The surface we are looking at belongs to a tail terminator protein from Chromobacterium. It is made mostly of strands and the loops beside them, with a nonpolar patch bordered by charged side chains, and the binder that covers it is a nanobody of 118 residues. Every structure here is computed, and every effect on binding reflects a prediction of how well the interface fits, with nothing measured.

Here is the target: MTPSDMEAALCAHLAQLTAYPIAWEDVTFTPDLARPYLRVDNLPAGSVAAGIGEDAMNRAAGIFQVMACTATGEGTGLAGQMADQVEALFRRGLALPASDGFVRVDKPPSRGRAIHTDTWSYLPISISYYGYCNP

And here is the starting nanobody: QVQLQESGGGLVQAGGSLRLSCAASGYVSSIDAMGWYRQAPGKEREFVAAIIDERDIYYADSVKGRFTISRDNAKNTVYLQMNSLKPEDTAVYYCAAFNSSDDRANYWGQGTQVTVSS

The two are predicted to dock like this:
């Protein structure tokens, strides 16, 4: 299993939430102020060896960050509802099959402070994950 | 350490059925996910099916509706019932397990050959 396989599993799981358009990293997306959307930012933290010997796996960990994106000036209720749905989808203890192994969510999702611009408000949801990768 | 032992592979005619078993032994108290992967000659290993926390079940699109995964927690054993087998299902089938209390969270069996003849 590779870090890319872990990211693919997390993205596939998020895609089950069909209520909102999803802006995938490095994929063309045109925001529309009439339509709230989710944005994905995966933040890999790093890898360490899980054991000793030639069969040892690397423990890879990261932050799967999902931004709830809503039009500025309409209050916080919709972004909160979007965050509630993302947090429920990535509950602590979730284990996901990847292409070659499993990915685990090891902490409750963390909701950050909203960022308000003139046009868009962004509410970050951070999902801590790990898995074991080939060296 | 967790050890995984697959059984139930073999030769079967197209349209036939096989049932694979995978028994986990050793330090099994925190195995919360088990599943099946397969590797055909010259191809990368691919996901087939998984059962997580006794209730969350996943299938690859290529096997959905034909394969059924189940788990007997008392025996730490997972089963893969394979129906309506096709020649493209020919592969080595690997059992996998995730143990949340172990430094090595992913464990693999040695594999069992499944061959589907036309």
């Amino acid at each position: 299993m590779t870090p890319s396989d872990m990211e693919a599993a997390l993205c596939a799981h998020l895609a089950q939430l069909t209520a909102y358009p999803i802006a995938w990293e490095d994929v063309t997306f045109t925001p529309d102020l009439a339509r709230p959307y989710l944005r994905v930012d995966n933040l890999p933290a790093g890898s360490v060896a899980a054991g000793i010997g030639e069969d040892a796996m690397n423990r890879a960990a990261g932050i799967f960050q999902v931004m709830a994106c809503t039009a500025t000036g309409e209050g916080t209720g919709l972004a909160g509802q979007m965050a509630d749905q993302v947090e429920a989808l990535f509950r602590r203890g979730l284990a996901l099959p990847a292409s070659d192994g499993f990915v685990r969510v090891d902490k409750p999702p963390s909701r950050g402070r909203a960022i308000h611009t003139d046009t868009w408000s962004y509410l970050p949801i951070s999902i801590s994950y790990y898995g074991y990768c080939n060296p | 350490q967790v050890q995984l032992q697959e059984s139930g592979g073999g030769l079967v005619q197209a349209g036939g059925s096989l049932r694979l078993s995978c028994a986990a032994s050793g330090y099994v108290s925190s195995i919360d996910a088990m599943g099946w992967y397969r590797q055909a000659p010259g191809k990368e290993r691919e996901f087939v099916a998984a059962i997580i926390d006794e209730r969350d079940i996943y299938y690859a699109d290529s096997v959905k509706g034909r394969f059924t995964i189940s788990r007997d927690n008392a025996k730490n054993t997972v089963y893969l019932q394979m129906n309506s087998l096709k020649p493209e299902d020919t592969a080595v089938y690997y059992c996998a397990a995730f143990n949340s209390s172990d430094d090595r969270a992913n464990y693999w069996g040695q594999g069992t050959q499944v061959t589907v003849s036309s």

Residues are numbered sequentially along each chain, without an antibody numbering scheme. At the outset, the binder's Phe47, Ala50, Ile52 and Tyr58 gather around target Pro97, while its Ala33, Ala50 and Phe98 lie against target Phe102. Salt bridges reach the target's Arg91, Asp100 and Arg104.

The first round puts aspartate in place of Ala33 and arginine in place of Gly35, both in CDR1, and valine in place of Tyr58 in CDR2. Predicted affinity falls sharply. Ala33 rests on target Phe102, Gly35 grazes it, and Tyr58 covers target Pro97, whereas the variant cannot be placed reliably. Charges beside a nonpolar ring may be costly, but we cannot separate the three substitutions.

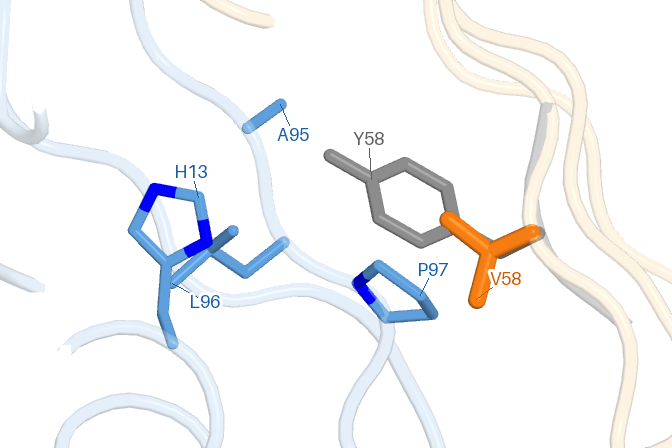
Valine in place of Tyr58, laid onto the earlier pose, with the old side chain gray, the new one orange, and target His13, Ala95, Leu96 and Pro97 blue. Only one of the repeated predictions is pictured each time, with dashes for its possible hydrogen bonds; only those that persist from model to model count as bonds in the text.

Next comes tryptophan in place of Ile52 in CDR2, and this variant is predicted to bind far more weakly than the start. Isoleucine fits against the target's Ala95, Leu96 and Pro97. With tryptophan, no dependable arrangement emerges, which suggests that the indole is too bulky for this spot.

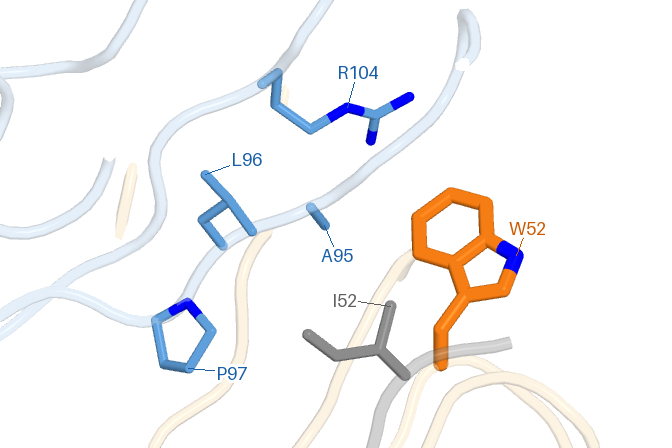
Tryptophan in place of Ile52, near target Ala95, Leu96, Pro97 and Arg104.

Round three tries asparagine in place of Tyr58 alone, which is computed to be strongly unfavorable. The ring that lies on target Pro97 is gone, and the binder's position becomes uncertain. Aromatic rings stack well on proline, and a short polar amide is probably a poor replacement.

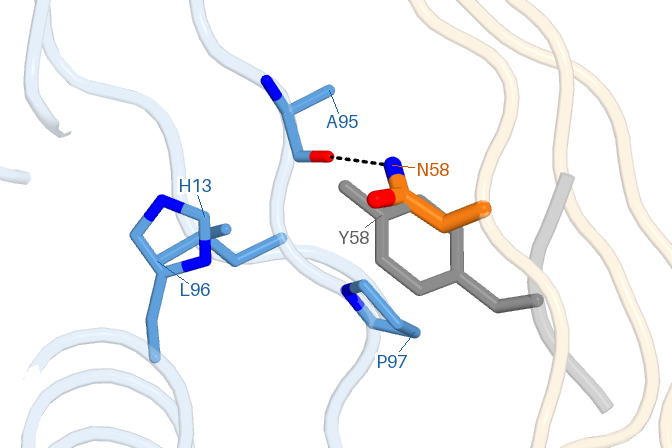
Asparagine in place of Tyr58, with target His13, Ala95, Leu96 and Pro97.

With proline in place of Asn106 in CDR3, predicted binding is weaker. The asparagine only brushes the target's Gly101, Phe102 and Tyr132, and the variant has no trustworthy placement, so the contacts do not explain the loss.

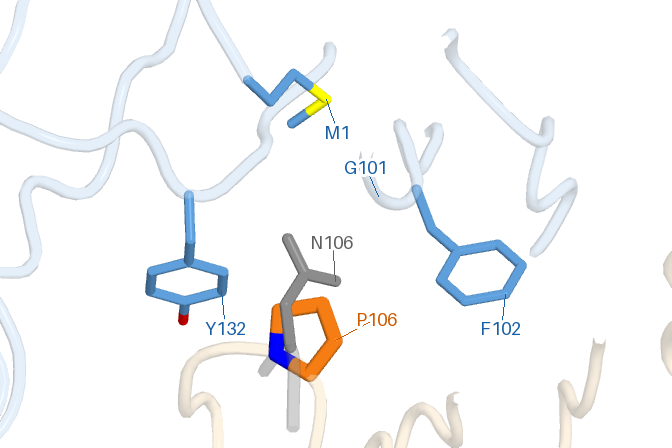
Proline in place of Asn106, near target Gly101, Phe102 and Tyr132.

Round five combines methionine in place of Gly35, tyrosine in place of Ala50 and glutamate in place of Ser100, one in each CDR. The set is predicted to be severely damaging. Binder Ala50 sits against target Pro97 and Phe102, with Gly35 close by, while Ser100 skims target Arg104. No convincing complex is found for the variant. Crowding at the two small positions is plausible, though neither is tested alone.

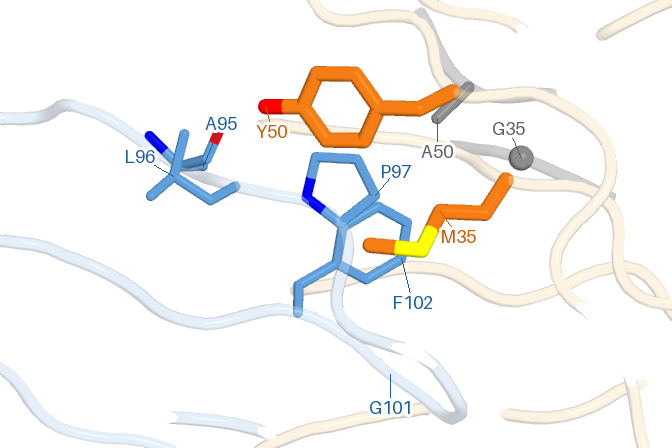
Tyrosine in place of Ala50 and methionine in place of Gly35, laid onto the earlier pose beside target Pro97 and Phe102.

Still working from the start, we come to proline in place of Phe98 in CDR3, and predicted affinity rises. Phenylalanine touches the target's Phe102, Arg104 and Tyr130. Proline keeps only Phe102, and binder Ala33 eases away from that ring as well. Contact area therefore does not explain the gain; perhaps proline holds the loop in a suitable shape. This becomes the best design so far.

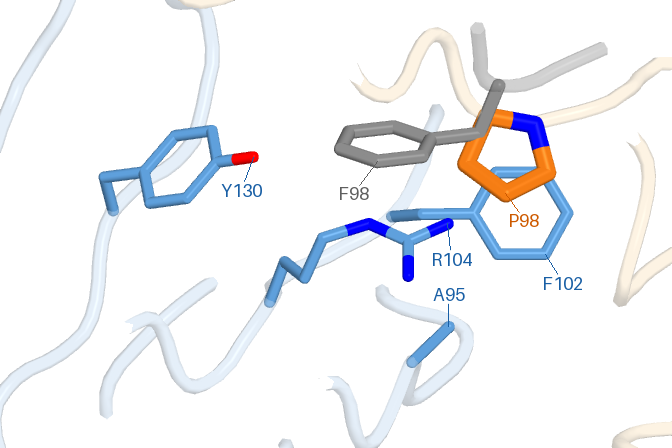
Proline in place of Phe98, with target Ala95, Phe102, Arg104 and Tyr130.

Round seven adds valine in place of Arg55 in CDR2, with methionine in place of Asn99 and threonine in place of Asp103 in CDR3. The combination is computed to be favorable. Arg55 sits near the like charge of target Arg91, whereas valine makes no lasting contact. Asn99 hardly reaches the target, but methionine lies along its Tyr130, Gly131 and Tyr132 and makes a backbone hydrogen bond to its Arg104. Threonine retains the aspartate's backbone hydrogen bond to target Tyr132. Less repulsion and new nonpolar packing may both contribute, and all three substitutions are carried forward.

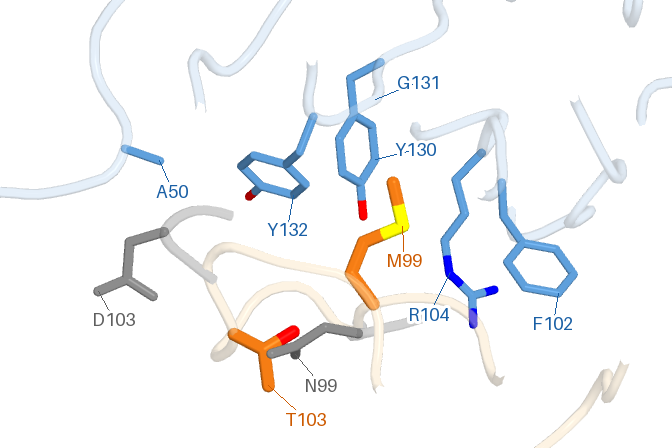
Methionine in place of Asn99 and threonine in place of Asp103, with target Arg104, Tyr130, Gly131 and Tyr132.

Now CDR3 receives alanine in place of Pro98, phenylalanine in place of Ala105 and proline in place of Asn106. Predicted binding is much weaker than for the best design so far. In that design Pro98 meets the target's Ala95, Phe102 and Arg104, while the other two positions make only glancing contact. The variant has no reliable placement, so we can only suspect the loss of proline's rigidity or the bulk of the new ring.

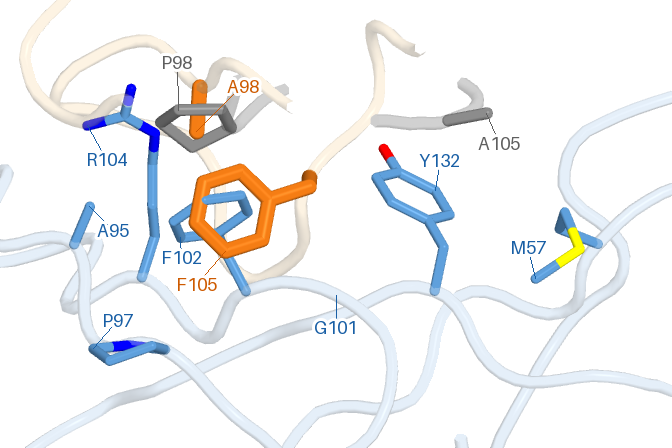
Alanine in place of Pro98 and phenylalanine in place of Ala105, laid onto the earlier pose near target Met57, Phe102 and Tyr132.

Valine in place of Ile52, in round nine, is predicted to be tolerated, with essentially no change. Isoleucine rests on target Ala95 and Pro97, and the shorter valine just reaches them. This position seems to accept slight trimming much more readily than tryptophan's bulk. Isoleucine stays.

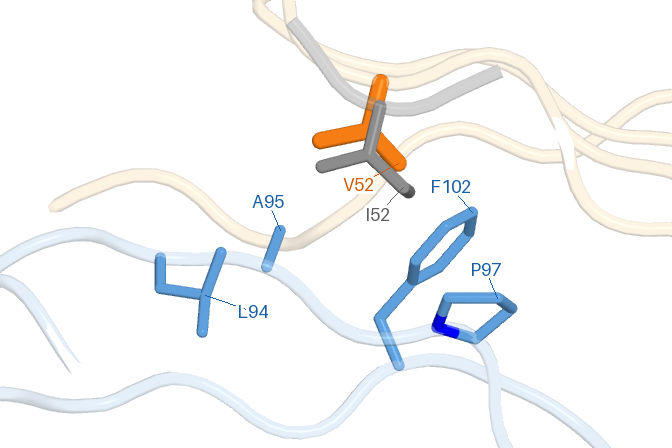
Valine in place of Ile52, with target Leu94, Ala95, Pro97 and Phe102.

Round ten brings threonine in place of Ala33, aspartate in place of Ser101 and proline in place of Asn106, and the design is predicted to bind more tightly. Where alanine by now only grazes target Ala95 and Phe102, threonine packs against both and hydrogen bonds to the Ala95 backbone, as suits a side chain with both a methyl and a hydroxyl. Pro106 settles onto target Phe102, and Asp101 gives up serine's faint contact with target Tyr130. Meanwhile, binder Asp32 switches its salt bridge from target Arg104 to Arg91, and binder Ile52 moves onto target Leu94.

All three substitutions are kept. Notice that Pro106 alone is computed to be unfavorable in the starting design, so either its effect depends on its neighbors or the other substitutions outweigh it.

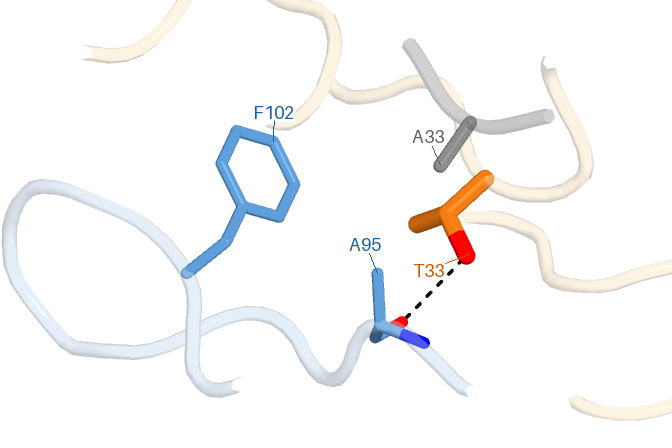
Threonine in place of Ala33, beside target Ala95 and Phe102.

On this new background we have serine in place of Tyr58, glutamine in place of Thr103 and glutamate in place of Ala105. Predicted affinity falls. Tyr58 now spans target Pro97 and the helix residues Ala12 and Gln16, with a hydrogen bond to target His13, and serine keeps none of this. The other two positions lose only a light touch on target Tyr132, making the missing ring the likeliest cause.

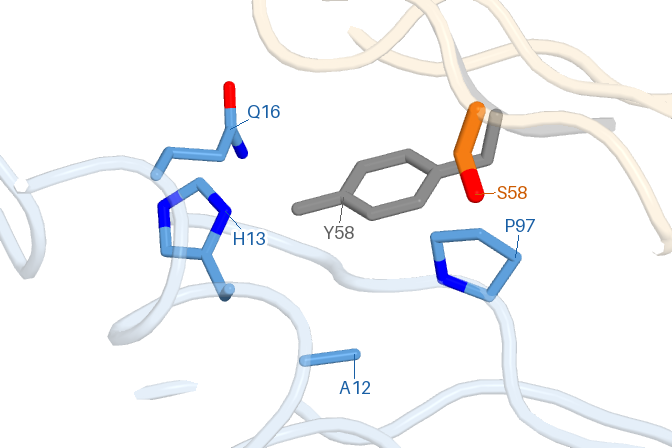
Serine in place of Tyr58, with target Ala12, His13, Gln16 and Pro97.

In round twelve, the binder takes glycine in place of Asp32, leucine in place of Arg104 and aspartate in place of Ala105, a set computed to be highly unfavorable. Glycine forfeits the salt bridge to target Arg91. Leucine still lies against target Ala50 and Tyr132 but lacks arginine's hydrogen bond to the backbone of that alanine, and Asp105 merely skims target Met57. The lost polar links may be responsible.

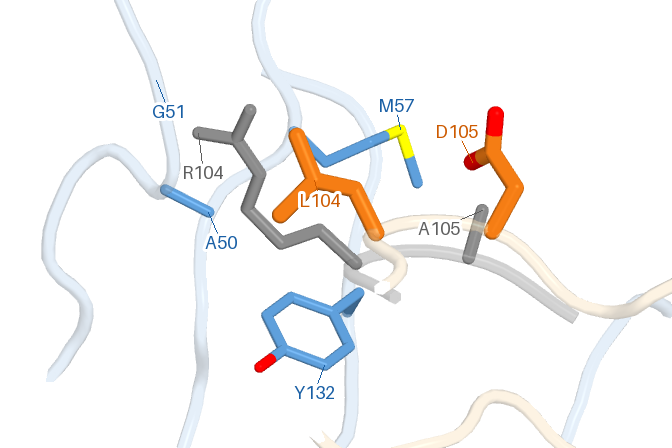
Leucine in place of binder Arg104 and aspartate in place of Ala105, near target Ala50, Met57 and Tyr132.

With serine in place of Asp56, alanine in place of Pro98 and glutamate in place of Arg104, the nanobody is predicted to bind more weakly. Ser56, in CDR2, gains a hydrogen bond to target Gln16. However, Ala98 loses target Ala95, Glu104 loses the hold on target Ala50, and binder Met99 comes away from the target's Phe102, Tyr130 and Tyr132. This looks like a general loosening of CDR3.

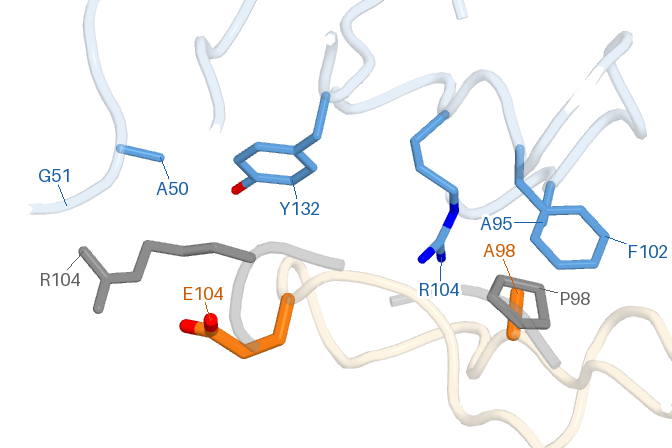
Alanine in place of Pro98 and glutamate in place of binder Arg104, with target Ala50, Ala95, Phe102 and Tyr132.

Round fourteen puts isoleucine in place of Ala97, valine in place of Thr103 and isoleucine in place of Pro106, all in CDR3. Together they are predicted to be very damaging. Ile106 takes over proline's contact with target Phe102, but Ile97 and Val103 lose even the faint contacts of their predecessors, and binder Met99 again leaves its aromatic partners. The added nonpolar bulk may distort the loop.

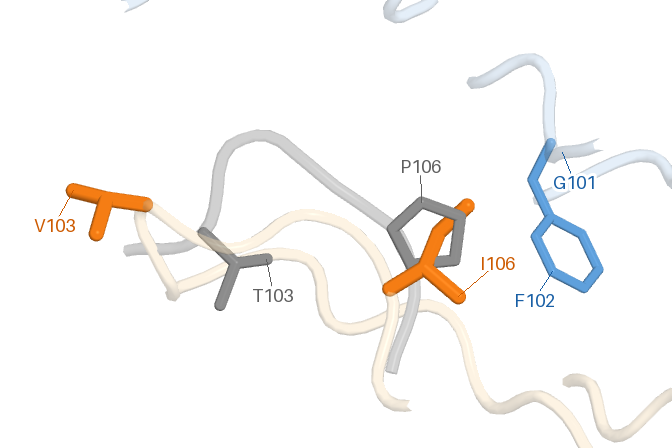
Isoleucine in place of Pro106 and valine in place of Thr103, with target Gly101 and Phe102.

Then the binder receives phenylalanine in place of Tyr58, leucine in place of Pro98 and lysine in place of Arg104, and predicted affinity falls steeply. Phe58 keeps target Pro97 but loses the helix, having no hydroxyl to offer target His13. Leu98 stays on target Phe102 and trades target Ala95 for Arg104. Lys104 makes a backbone hydrogen bond to target Tyr132 but releases target Ala50. The whole binder shifts, and its Asp32 and Thr33 lose their bonds to target Arg91 and Ala95. We cannot assign this to any one substitution.

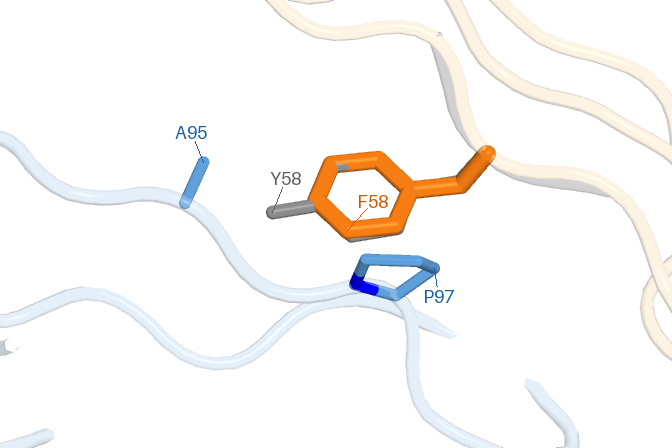
Phenylalanine in place of Tyr58, with the old binder laid onto the new pose beside target Ala95 and Pro97.

The best design overall is therefore the one from round ten, carrying Thr33, Val55, Pro98, Met99, Asp101, Thr103 and Pro106. It is predicted to bind far more tightly than the start, although confidence in its modelled interface is only moderate.

Its sequence is: QVQLQESGGGLVQAGGSLRLSCAASGYVSSIDTMGWYRQAPGKEREFVAAIIDEVDIYYADSVKGRFTISRDNAKNTVYLQMNSLKPEDTAVYYCAAPMSDDTRAPYWGQGTQVTVSS

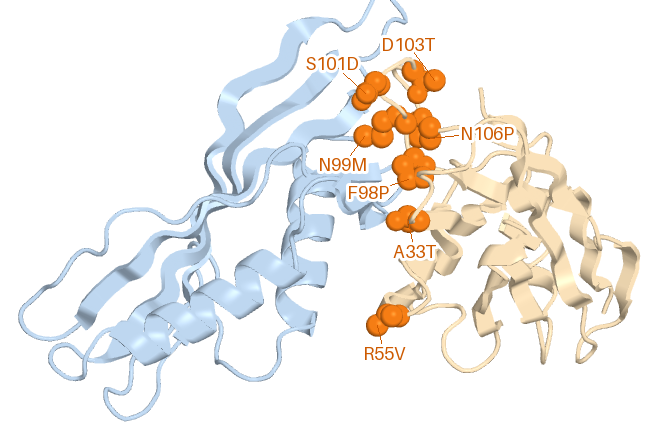
The final complex, with the target pale blue, the binder pale orange, and side chains that differ from the start as orange spheres.

So what does this target want? The predictions favor close nonpolar cover of its Pro97 and Phe102. Around Pro97, that means binder Phe47, a small residue at 50 and tyrosine at 58, which also reaches the helix, with a medium aliphatic side chain nearby at 52. Around Phe102, it means compact binder residues: Thr33, Pro106 and especially Pro98, the only substitution computed to be favorable on its own. Binder Met99 extends this cover to the target's Tyr130 and Tyr132.

At the rim, the favored design offers Asp32 and Asp53 to target Arg91, Arg45 to target Asp100, and hydrogen bonds from its Tyr37 and Arg104 to the target's backbone. The predictions argue directly against great bulk at binder position 52 and against losing the ring at 58. Less directly, since these changes come in groups, they discourage large residues at 35 and 50, a positive charge at 55, and replacing the binder's Asp32, Pro98 or Arg104.